Student: What is the target, and what does its binding site look like?

Tutor: It is a helix-turn-helix domain-containing protein from Legionella; domains of this family commonly bind DNA. The site mixes greasy residues, such as Leu14, Ile16, Tyr52, Cys56, Ile58 and Ile67, with basic ones, such as Lys17, Lys19, Arg27 and Lys68. The binder is a 79-residue minibinder that meets it mainly through its first and fourth helices and the loops beside them. Every structure and outcome we discuss was computed by a structure prediction model, not measured in a laboratory.

Target sequence: MDKRFDTNEAAAYLGIKPKTLWEWRNRTPIPLPCYRIGKRRFMYLKSDLDNYLAQCRIDIFPQLEGIK
Starting binder sequence: SEEEKIRKILRLIAAQGNKPFQLSDEEIERRVSFMMRHPEYRKEFLRLVREKENPGLFLLEMEVDMEEEEAAAAAAASQ

Predicted structure:
């Protein structure tokens, strides 16, 4: 069963502000699915958050070891 | 210099080719300029890189703040 997060929980999981998560739903070219569960309530699935993190992953640290 | 370090890091990120980080030279300079004007963002970016944490979400969050600053500046110039 996929774990479900509300907006505040999803923002904490990602390590961002809830306001930033709201802006991303409207502005980012990377899709972050959400599900409306009430008039002002949204739900996020852990699997969707994990996919979003994977798309944002920056993996250049071996090349950066010479930069203090 | 911190400015050159930040520029070099952003160029490496852009070379990785991930879609949200396909930054032109102009977009790199935009971010360099913002970080040089905002020590709190500059210090956190460099800390994330130094401690080998993923700076991707920080950069996307910073982009929201950059756009807000630019909009405010445009509105002020119209006054």
């Amino acid at each position: 069963m996929d774990k479900r997060f509300d907006t505040n929980e999803a923002a904490a999981y990602l390590g961002i502000k809830p306001k930033t998560l709201w802006e991303w739903r409207n502005r980012t070219p990377i899709p972050l699915p959400c599900y409306r569960i009430g008039k002002r309530r949204f739900m996020y699935l852990k699997s969707d958050l994990d996919n979003y993190l994977a798309q944002c992953r920056i993996d250049i640290f071996p090349q950066l070891e010479g930069i203090k | 210099s911190e400015e050159e370090k930040i520029r070099k890091i952003l160029r490496l990120i852009a070379a990785q080719g991930n879609k949200p980080f396909q930054l032109s030279d102009e977009e790199i300079e935009r971010r360099v300029s913002f970080m040089m004007r905002h020590p709190e963002y500059r210090k956190e970016f460099l800390r994330l890189v130094r401690e080998k944490e993923n700076p991707g979400l920080f950069l996307l969050e910073m982009e929201v703040d950059m756009e807000e600053e630019e909009a405010a500046a445009a509105a002020a110039a119209s006054q």

Student: Take P20K first, in the binder's loop after helix 1. What does this substitution do?

Tutor: The predicted effect is strongly positive, so P20K is carried forward in the new incumbent. In the starting design, the binder's Pro20 touches the target's Ile30. Lys20 instead lies against the target's Gln55 and Cys56. Elsewhere, the binder's Asn18 gains a hydrogen bond to the backbone of Gln55, and binder residues Glu61 and Asp65 form salt bridges with the target's Lys17 and Lys19. Contacts from binder residues Leu57 and Leu60 to Trp24 are lost. A plausible reason is that lysine's long, polar-tipped chain suits the neighborhood of Gln55 better than a compact proline.

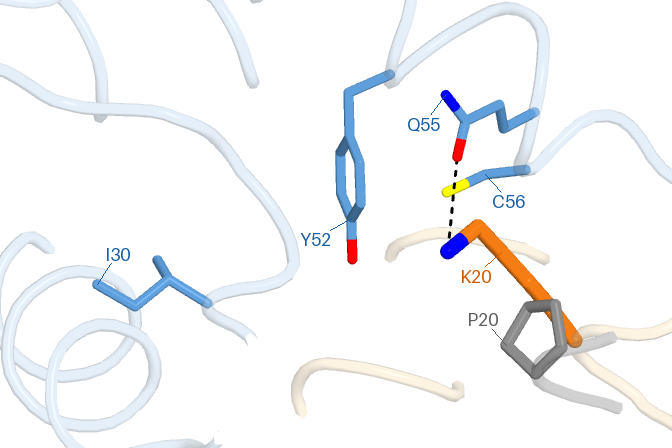
P20K in close-up, with the old side chain in gray, the new one in orange and the target's Ile30, Tyr52, Gln55 and Cys56 in blue. These views use one predicted model apiece and draw its polar contacts as dashes; only those that persist from model to model count as bonds in the text.

Student: Next is E61I, in the binder's helix 4. How does that variant fare?

Tutor: Predicted binding is sharply reduced, and the incumbent stays. The binder's Glu61 lies against the target's Ile16, Lys17 and Thr20, hydrogen-bonds to Thr20 and the backbone of Lys17, and pairs with Lys17's charge. With Ile61, the model no longer places the binder confidently, so there are no new contacts to trust. The likely problem is that isoleucine's side chain can make neither hydrogen bonds nor a salt bridge.

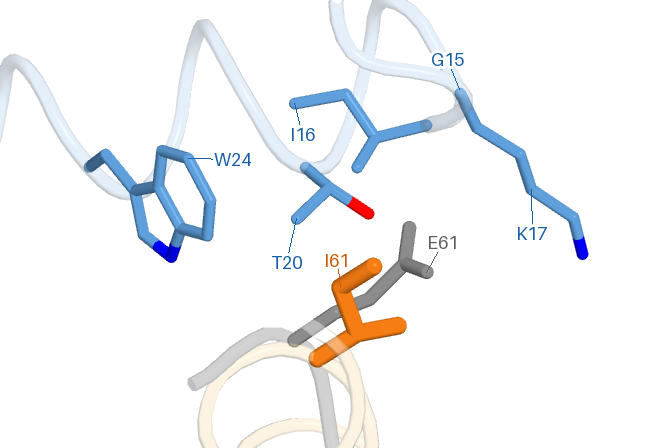
E61I in close-up, with the target's Gly15, Ile16, Lys17, Thr20 and Trp24.

Student: What about L60Y, one position earlier in the same helix?

Tutor: This one is predicted to weaken binding by a wide margin, so Leu60 remains. In the incumbent, the binder's Leu60 only grazes the target's Trp24, Tyr52 and Cys56. The tyrosine variant yields no reliable placement. Tyrosine is larger and more polar than leucine, and either property could be unwelcome here, though such light contacts do not explain so large a loss.

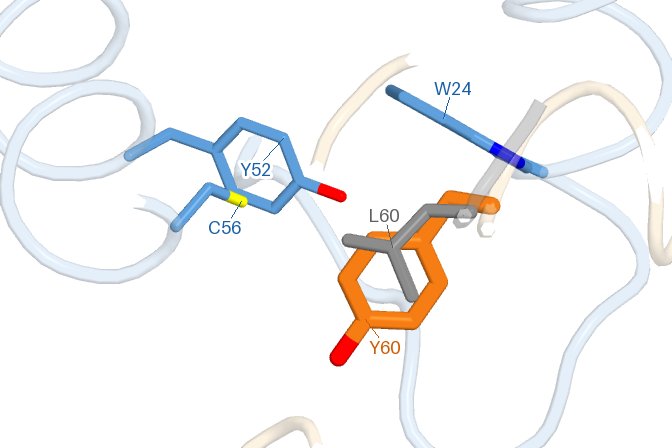
L60Y in close-up, with the target's Trp24, Tyr52 and Cys56.

Student: Back at position 61, what does E61Q do?

Tutor: Predicted binding is essentially unchanged, and the incumbent keeps Glu61. The binder's Gln61 still touches the target's Ile16, Lys17 and Thr20, and keeps the hydrogen bonds to Thr20 and the backbone of Lys17. Only the salt bridge with Lys17 goes, while the binder's Lys20 picks up a contact with Tyr52. The inference is that the polar contacts matter more here than the full charge.

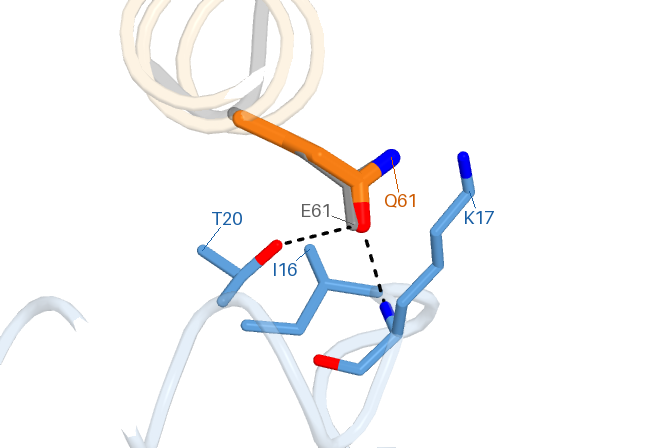
E61Q in close-up, with the target's Ile16, Lys17 and Thr20.

Student: And F21H, in the loop next to Lys20?

Tutor: The modelled interface deteriorates badly, and the substitution is dropped. The binder's Phe21 sits against the target's Cys56 and Ile58. With His21, the model loses its confident placement of the binder altogether. Histidine keeps an aromatic ring but is much more polar, which probably suits this greasy patch poorly.

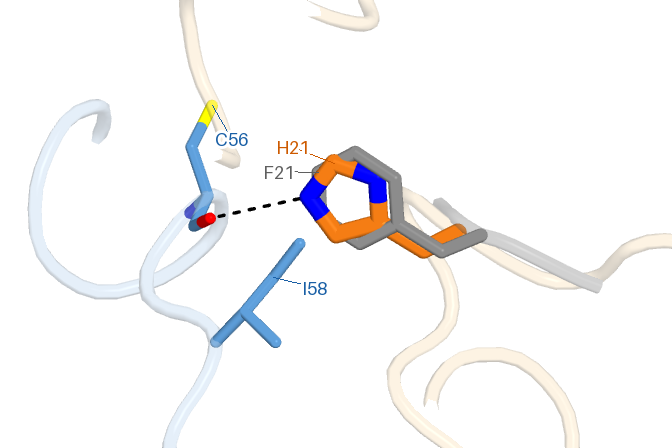
F21H in close-up, with the target's Cys56 and Ile58.

Student: Now L12N, on the binder's helix 1. Does asparagine change the prediction?

Tutor: No real change is predicted, and Leu12 stays in the incumbent. The binder's Leu12 touches the target's Gln63, Leu64 and Ile67, whereas Asn12 keeps only Leu64. Other contacts shift too: the binder's Ile13 loses Ile60, Gln16 loses Ile58 and Val49 loses Leu64, while Lys20 gains Tyr52 and Pro55 gains Ile60. Those gains may offset the losses, but the contacts alone do not settle it.

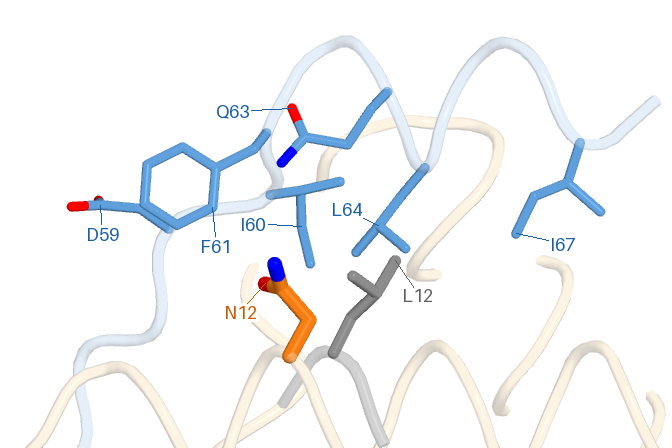
L12N in close-up, with the target's Asp59, Ile60, Phe61, Gln63, Leu64 and Ile67.

Student: Position 61 comes up again with E61D. What is predicted for the shorter acid?

Tutor: A clear predicted gain, so E61D joins P20K in the incumbent. The binder's Asp61 retains the salt bridge with the target's Lys17 and the hydrogen bonds to Thr20 and Lys17's backbone. It gives up Glu61's packing against Thr20, which the binder's Val64 now touches instead; Lys20 also reaches Tyr52. Perhaps the smaller acid keeps the useful polar contacts while leaving room for Val64.

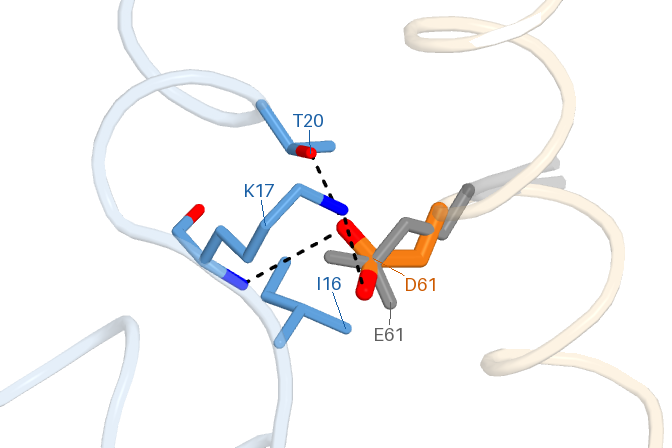
E61D in close-up, with the target's Ile16, Lys17 and Thr20.

Student: How does F21Y compare with the incumbent's phenylalanine?

Tutor: It is predicted to weaken binding greatly, and Phe21 remains. Where the binder's Phe21 contacts the target's Cys56 and Ile58, Tyr21 holds no steady contact at all. The binder's Asn18 also loses its hydrogen bonds to the backbones of Gln55 and Arg57. Lys20 trades Tyr52 for Ile30, and Leu60 gains contact with Trp24, including a hydrogen bond from its own backbone. Tyrosine differs from phenylalanine by one hydroxyl, so added polarity is again the likely fault.

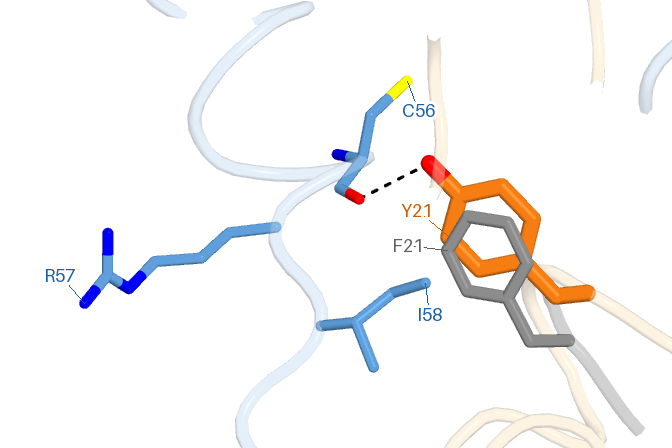
F21Y in close-up, with the target's Cys56, Arg57 and Ile58.

Student: The next variant combines F21I + K52R + E53D, all in binder loops. What happens?

Tutor: The modelled interface improves, and all three substitutions are carried forward. The binder's Ile21 keeps the contact with the target's Cys56 but gives up Ile58. Arg52 still lies against Phe61, as Lys52 did. Glu53 had hardly met the target, whereas Asp53 hydrogen-bonds to Arg57 through its own backbone. Nearby, the binder's Asn54 exchanges hydrogen bonds to the backbones of Cys56 and Ile58 for one to Leu53's backbone, plus packing on Cys56. On helix 1, Lys5 gains Ile67 as Leu12 loses it. The three changes came together, so the gain cannot be assigned to any one of them.

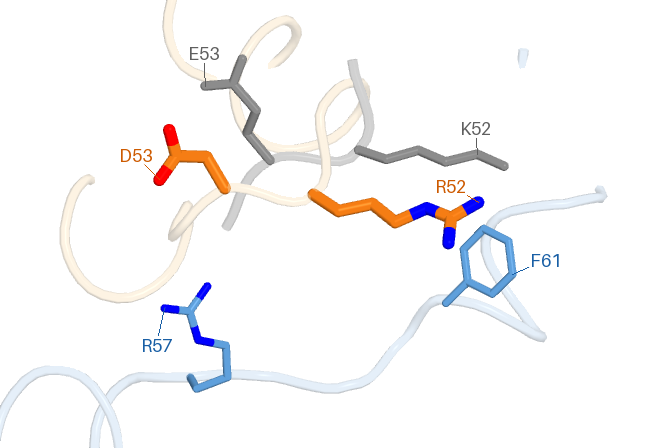
K52R and E53D in close-up, with the target's Arg57 and Phe61.

Student: What does P55V do, where the binder's helix 4 begins?

Tutor: The predicted effect is strongly negative, so the incumbent keeps Pro55. That proline packs against the target's Ile58, but with Val55 the model finds no placement it can trust. Valine is greasy too, so polarity is not the explanation. Proline's unusual rigidity may matter at this point, though the single contact cannot show that.

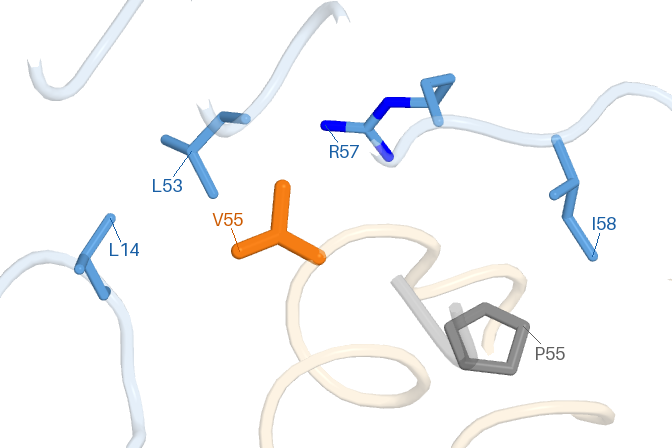
P55V in close-up, with the variant laid onto the earlier design's pose and the target's Leu14, Leu53, Arg57 and Ile58 drawn.

Student: And L12I, back on helix 1?

Tutor: Predicted binding holds level, and Leu12 is retained. In the incumbent, the binder's Leu12 touches the target's Ile60, Gln63 and Leu64; Ile12 keeps the first two and swaps Leu64 for Ile67. The binder's Arg52 also gains a salt bridge with Glu65. The two side chains are similar in size and greasiness, which fits the small difference.

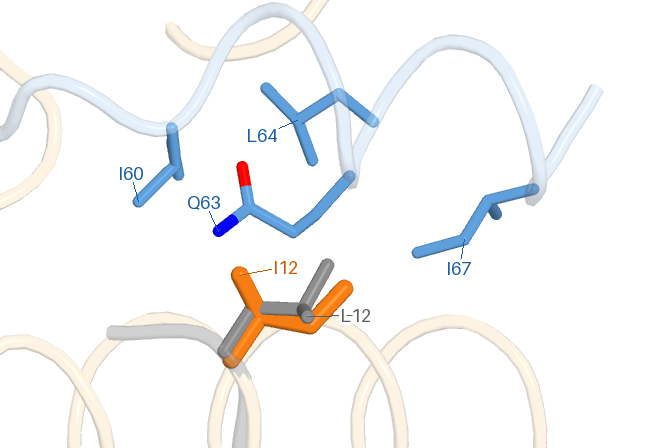
L12I in close-up, with the target's Ile60, Gln63, Leu64 and Ile67.

Student: Another combination is K5W + R52K + V64S, spread over helix 1, a loop and helix 4. How does it do?

Tutor: Predicted binding is reduced, and none of the three is kept. The binder's Lys5 packs on the target's Ile67 and Lys68 and hydrogen-bonds to Lys68's backbone; Trp5 touches Leu64 and Ile67 instead. Lys52 stays on Phe61 and adds a salt bridge with Glu65. Ser64 replaces Val64's packing on Thr20 and Glu23 with a hydrogen bond to Thr20. Elsewhere, Val49 loses Leu64, and Asn54 loses both Cys56 and its hydrogen bond to Leu53's backbone. New contacts from Lys20, Pro55 and Asp61 do not make up for this in the prediction. Which substitution does the harm cannot be told.

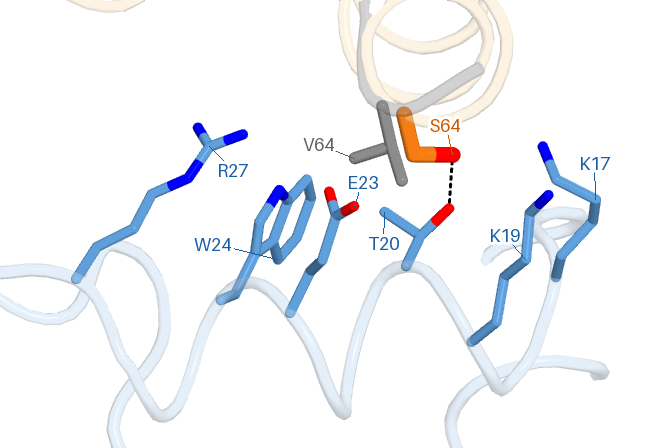
V64S in close-up, with the target's Lys17, Lys19, Thr20, Glu23, Trp24 and Arg27.

Student: What about K5Q + V64S + E68M?

Tutor: This variant brings a large predicted loss, so the incumbent stands. The binder's Gln5 has no steady contact where Lys5 met Ile67 and Lys68. Ser64 makes only faint contact around the target's Thr20 and Glu23. Met68 cannot form the salt bridge that Glu68 makes with Lys19, and the binder's Glu67 loses its own with Arg27. Val49 also leaves Leu64, although Asp61 gains a hydrogen bond to Lys17's backbone. Fewer charge pairs may contribute, but the blame cannot be divided among the three.

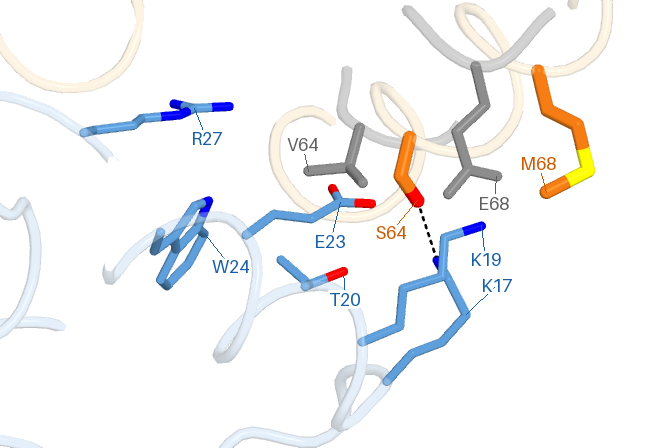
V64S and E68M in close-up, with the target's Lys17, Lys19, Thr20, Glu23, Trp24 and Arg27.

Student: Does K8A, on helix 1, alter the prediction?

Tutor: It leaves predicted binding about where it was, and Lys8 remains. Both the binder's Lys8 and its replacement Ala8 pack on the target's Ile67, and Leu12 gains a contact there too. Since Lys8 has no charged partner in the model, losing its charge plausibly costs little.

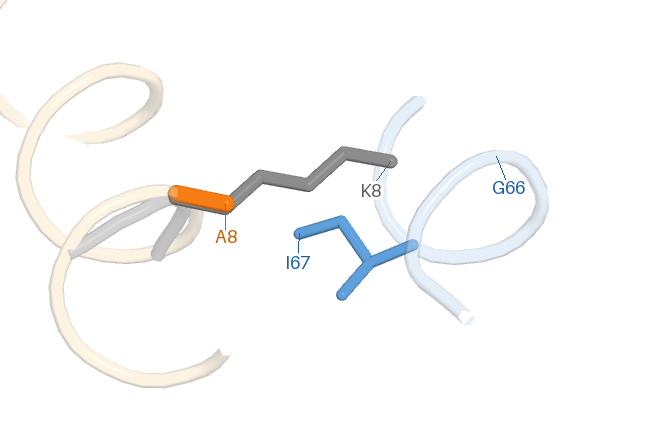
K8A in close-up, with the target's Gly66 and Ile67.

Student: Then L57D, on the inner face of helix 4?

Tutor: Predicted binding falls steeply, and Leu57 is kept. The binder's Leu57 packs against the target's Leu14, Ile16, Tyr52 and Cys56. With Asp57, no dependable placement remains. A charged side chain is a poor match for such a greasy pocket, which is the probable reason.

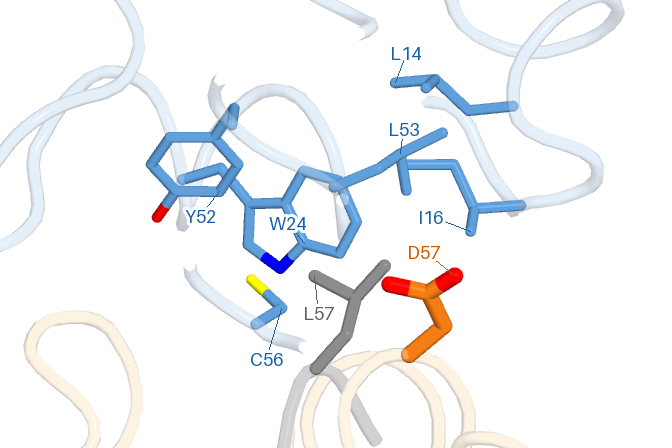
L57D in close-up, with the target's Leu14, Ile16, Trp24, Tyr52, Leu53 and Cys56.

Student: What follows from D65R, further along that helix?

Tutor: A large predicted loss follows, and Asp65 stays. The binder's Asp65 forms salt bridges with the target's Lys17 and Lys19, while Arg65 has no steady contact. The binder's Glu63 also loses its salt bridge with Arg27, and Asn54 its contact with Cys56. Asp61 gains a hydrogen bond to Lys17's backbone and Glu68 packs on Lys19, but neither rescues the prediction. Placing positive charge near two lysines likely causes repulsion.

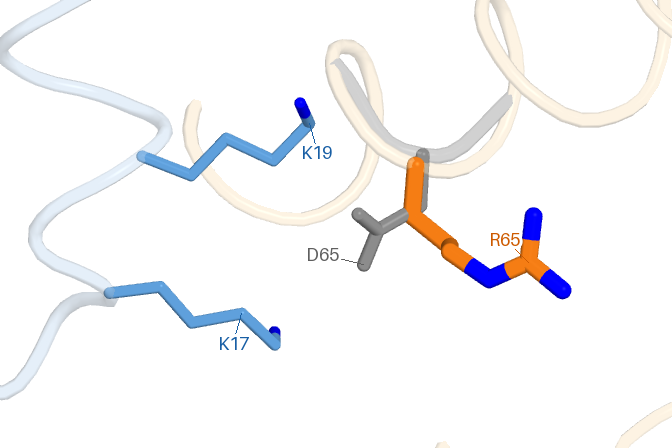
D65R in close-up, with the target's Lys17 and Lys19.

Student: How about L12I + R31N + E63A, which includes a substitution on helix 2?

Tutor: The prediction barely moves, so the incumbent is unchanged. As before, Ile12 exchanges the target's Leu64 for Ile67, and Arg52 gains a salt bridge with Glu65. Neither Arg31 nor Asn31 has a steady contact with the target. Ala63 gives up Glu63's salt bridge with Arg27. As L12I alone is also neutral, that salt bridge looks dispensable, perhaps because the binder's Glu67 also pairs with Arg27 in the incumbent.

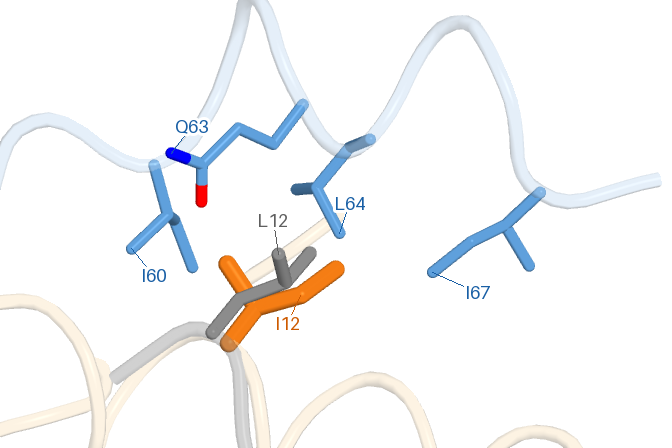
L12I in close-up, here from the combined variant, with the target's Ile60, Gln63, Leu64 and Ile67.

Student: And I13L, on helix 1?

Tutor: It is predicted to weaken binding, and Ile13 stays. Both the binder's Ile13 and Leu13 pack on the target's Ile58 and Ile60, so the direct contacts do not explain the loss. Elsewhere, Ile21 loses Cys56 while Pro55 gains Phe61. A slightly different side-chain shape may disturb the fit, but that is only a guess.

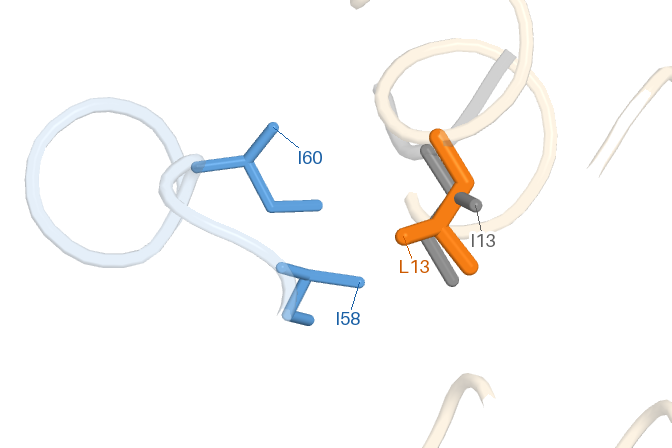
I13L in close-up, with the target's Ile58 and Ile60.

Student: So which design ends up as the overall best?

Tutor: It is the starting design with P20K + F21I + K52R + E53D + E61D. Its predicted gain over the start is large, and the model places its interface confidently.

Final binder sequence: SEEEKIRKILRLIAAQGNKKIQLSDEEIERRVSFMMRHPEYRKEFLRLVRERDNPGLFLLDMEVDMEEEEAAAAAAASQ

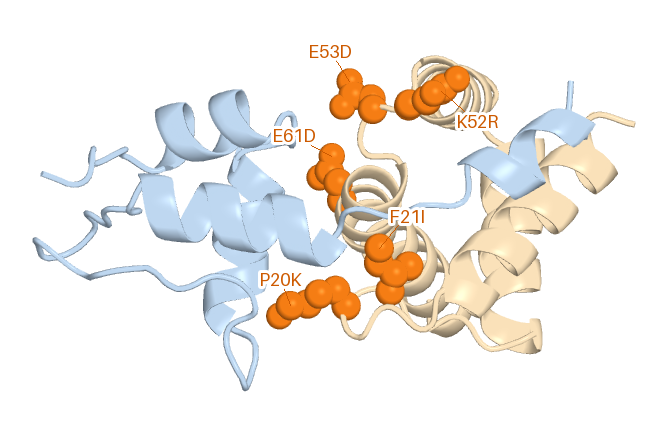
The whole final complex, with the target in pale blue, the binder in pale orange and the side chains that differ from the start as orange spheres.

Student: What, then, does this target want from a binder?

Tutor: The predictions favor a greasy core flanked by acids. Leu57 belongs in the pocket formed by the target's Leu14, Ile16, Tyr52 and Cys56, where a charge is best avoided. Leu60 and Pro55 are also worth keeping, since tyrosine and valine respectively fare badly there. At position 13, isoleucine is favored over leucine.

Position 21 calls for a nonpolar side chain: histidine and tyrosine both bring large predicted losses, while isoleucine appears in an improved combination, its own share unknown. Beside it, Lys20 is clearly favored over proline.

On helix 4, the acids face a basic patch. Position 61 favors aspartate, accepts glutamate or glutamine, and does poorly with isoleucine. Asp65 should stay acidic opposite Lys17 and Lys19, and arginine should be avoided. Glu63 seems optional. Lys5, Val64 and Glu68 are prudent to keep, but they were changed only in combinations, so their separate value is unresolved, as it is for Arg52 and Asp53.

Helix 1 offers some freedom: position 12 tolerates asparagine or isoleucine, and position 8 tolerates alanine. All of this is what the model favors; whether any of these designs really binds remains unknown.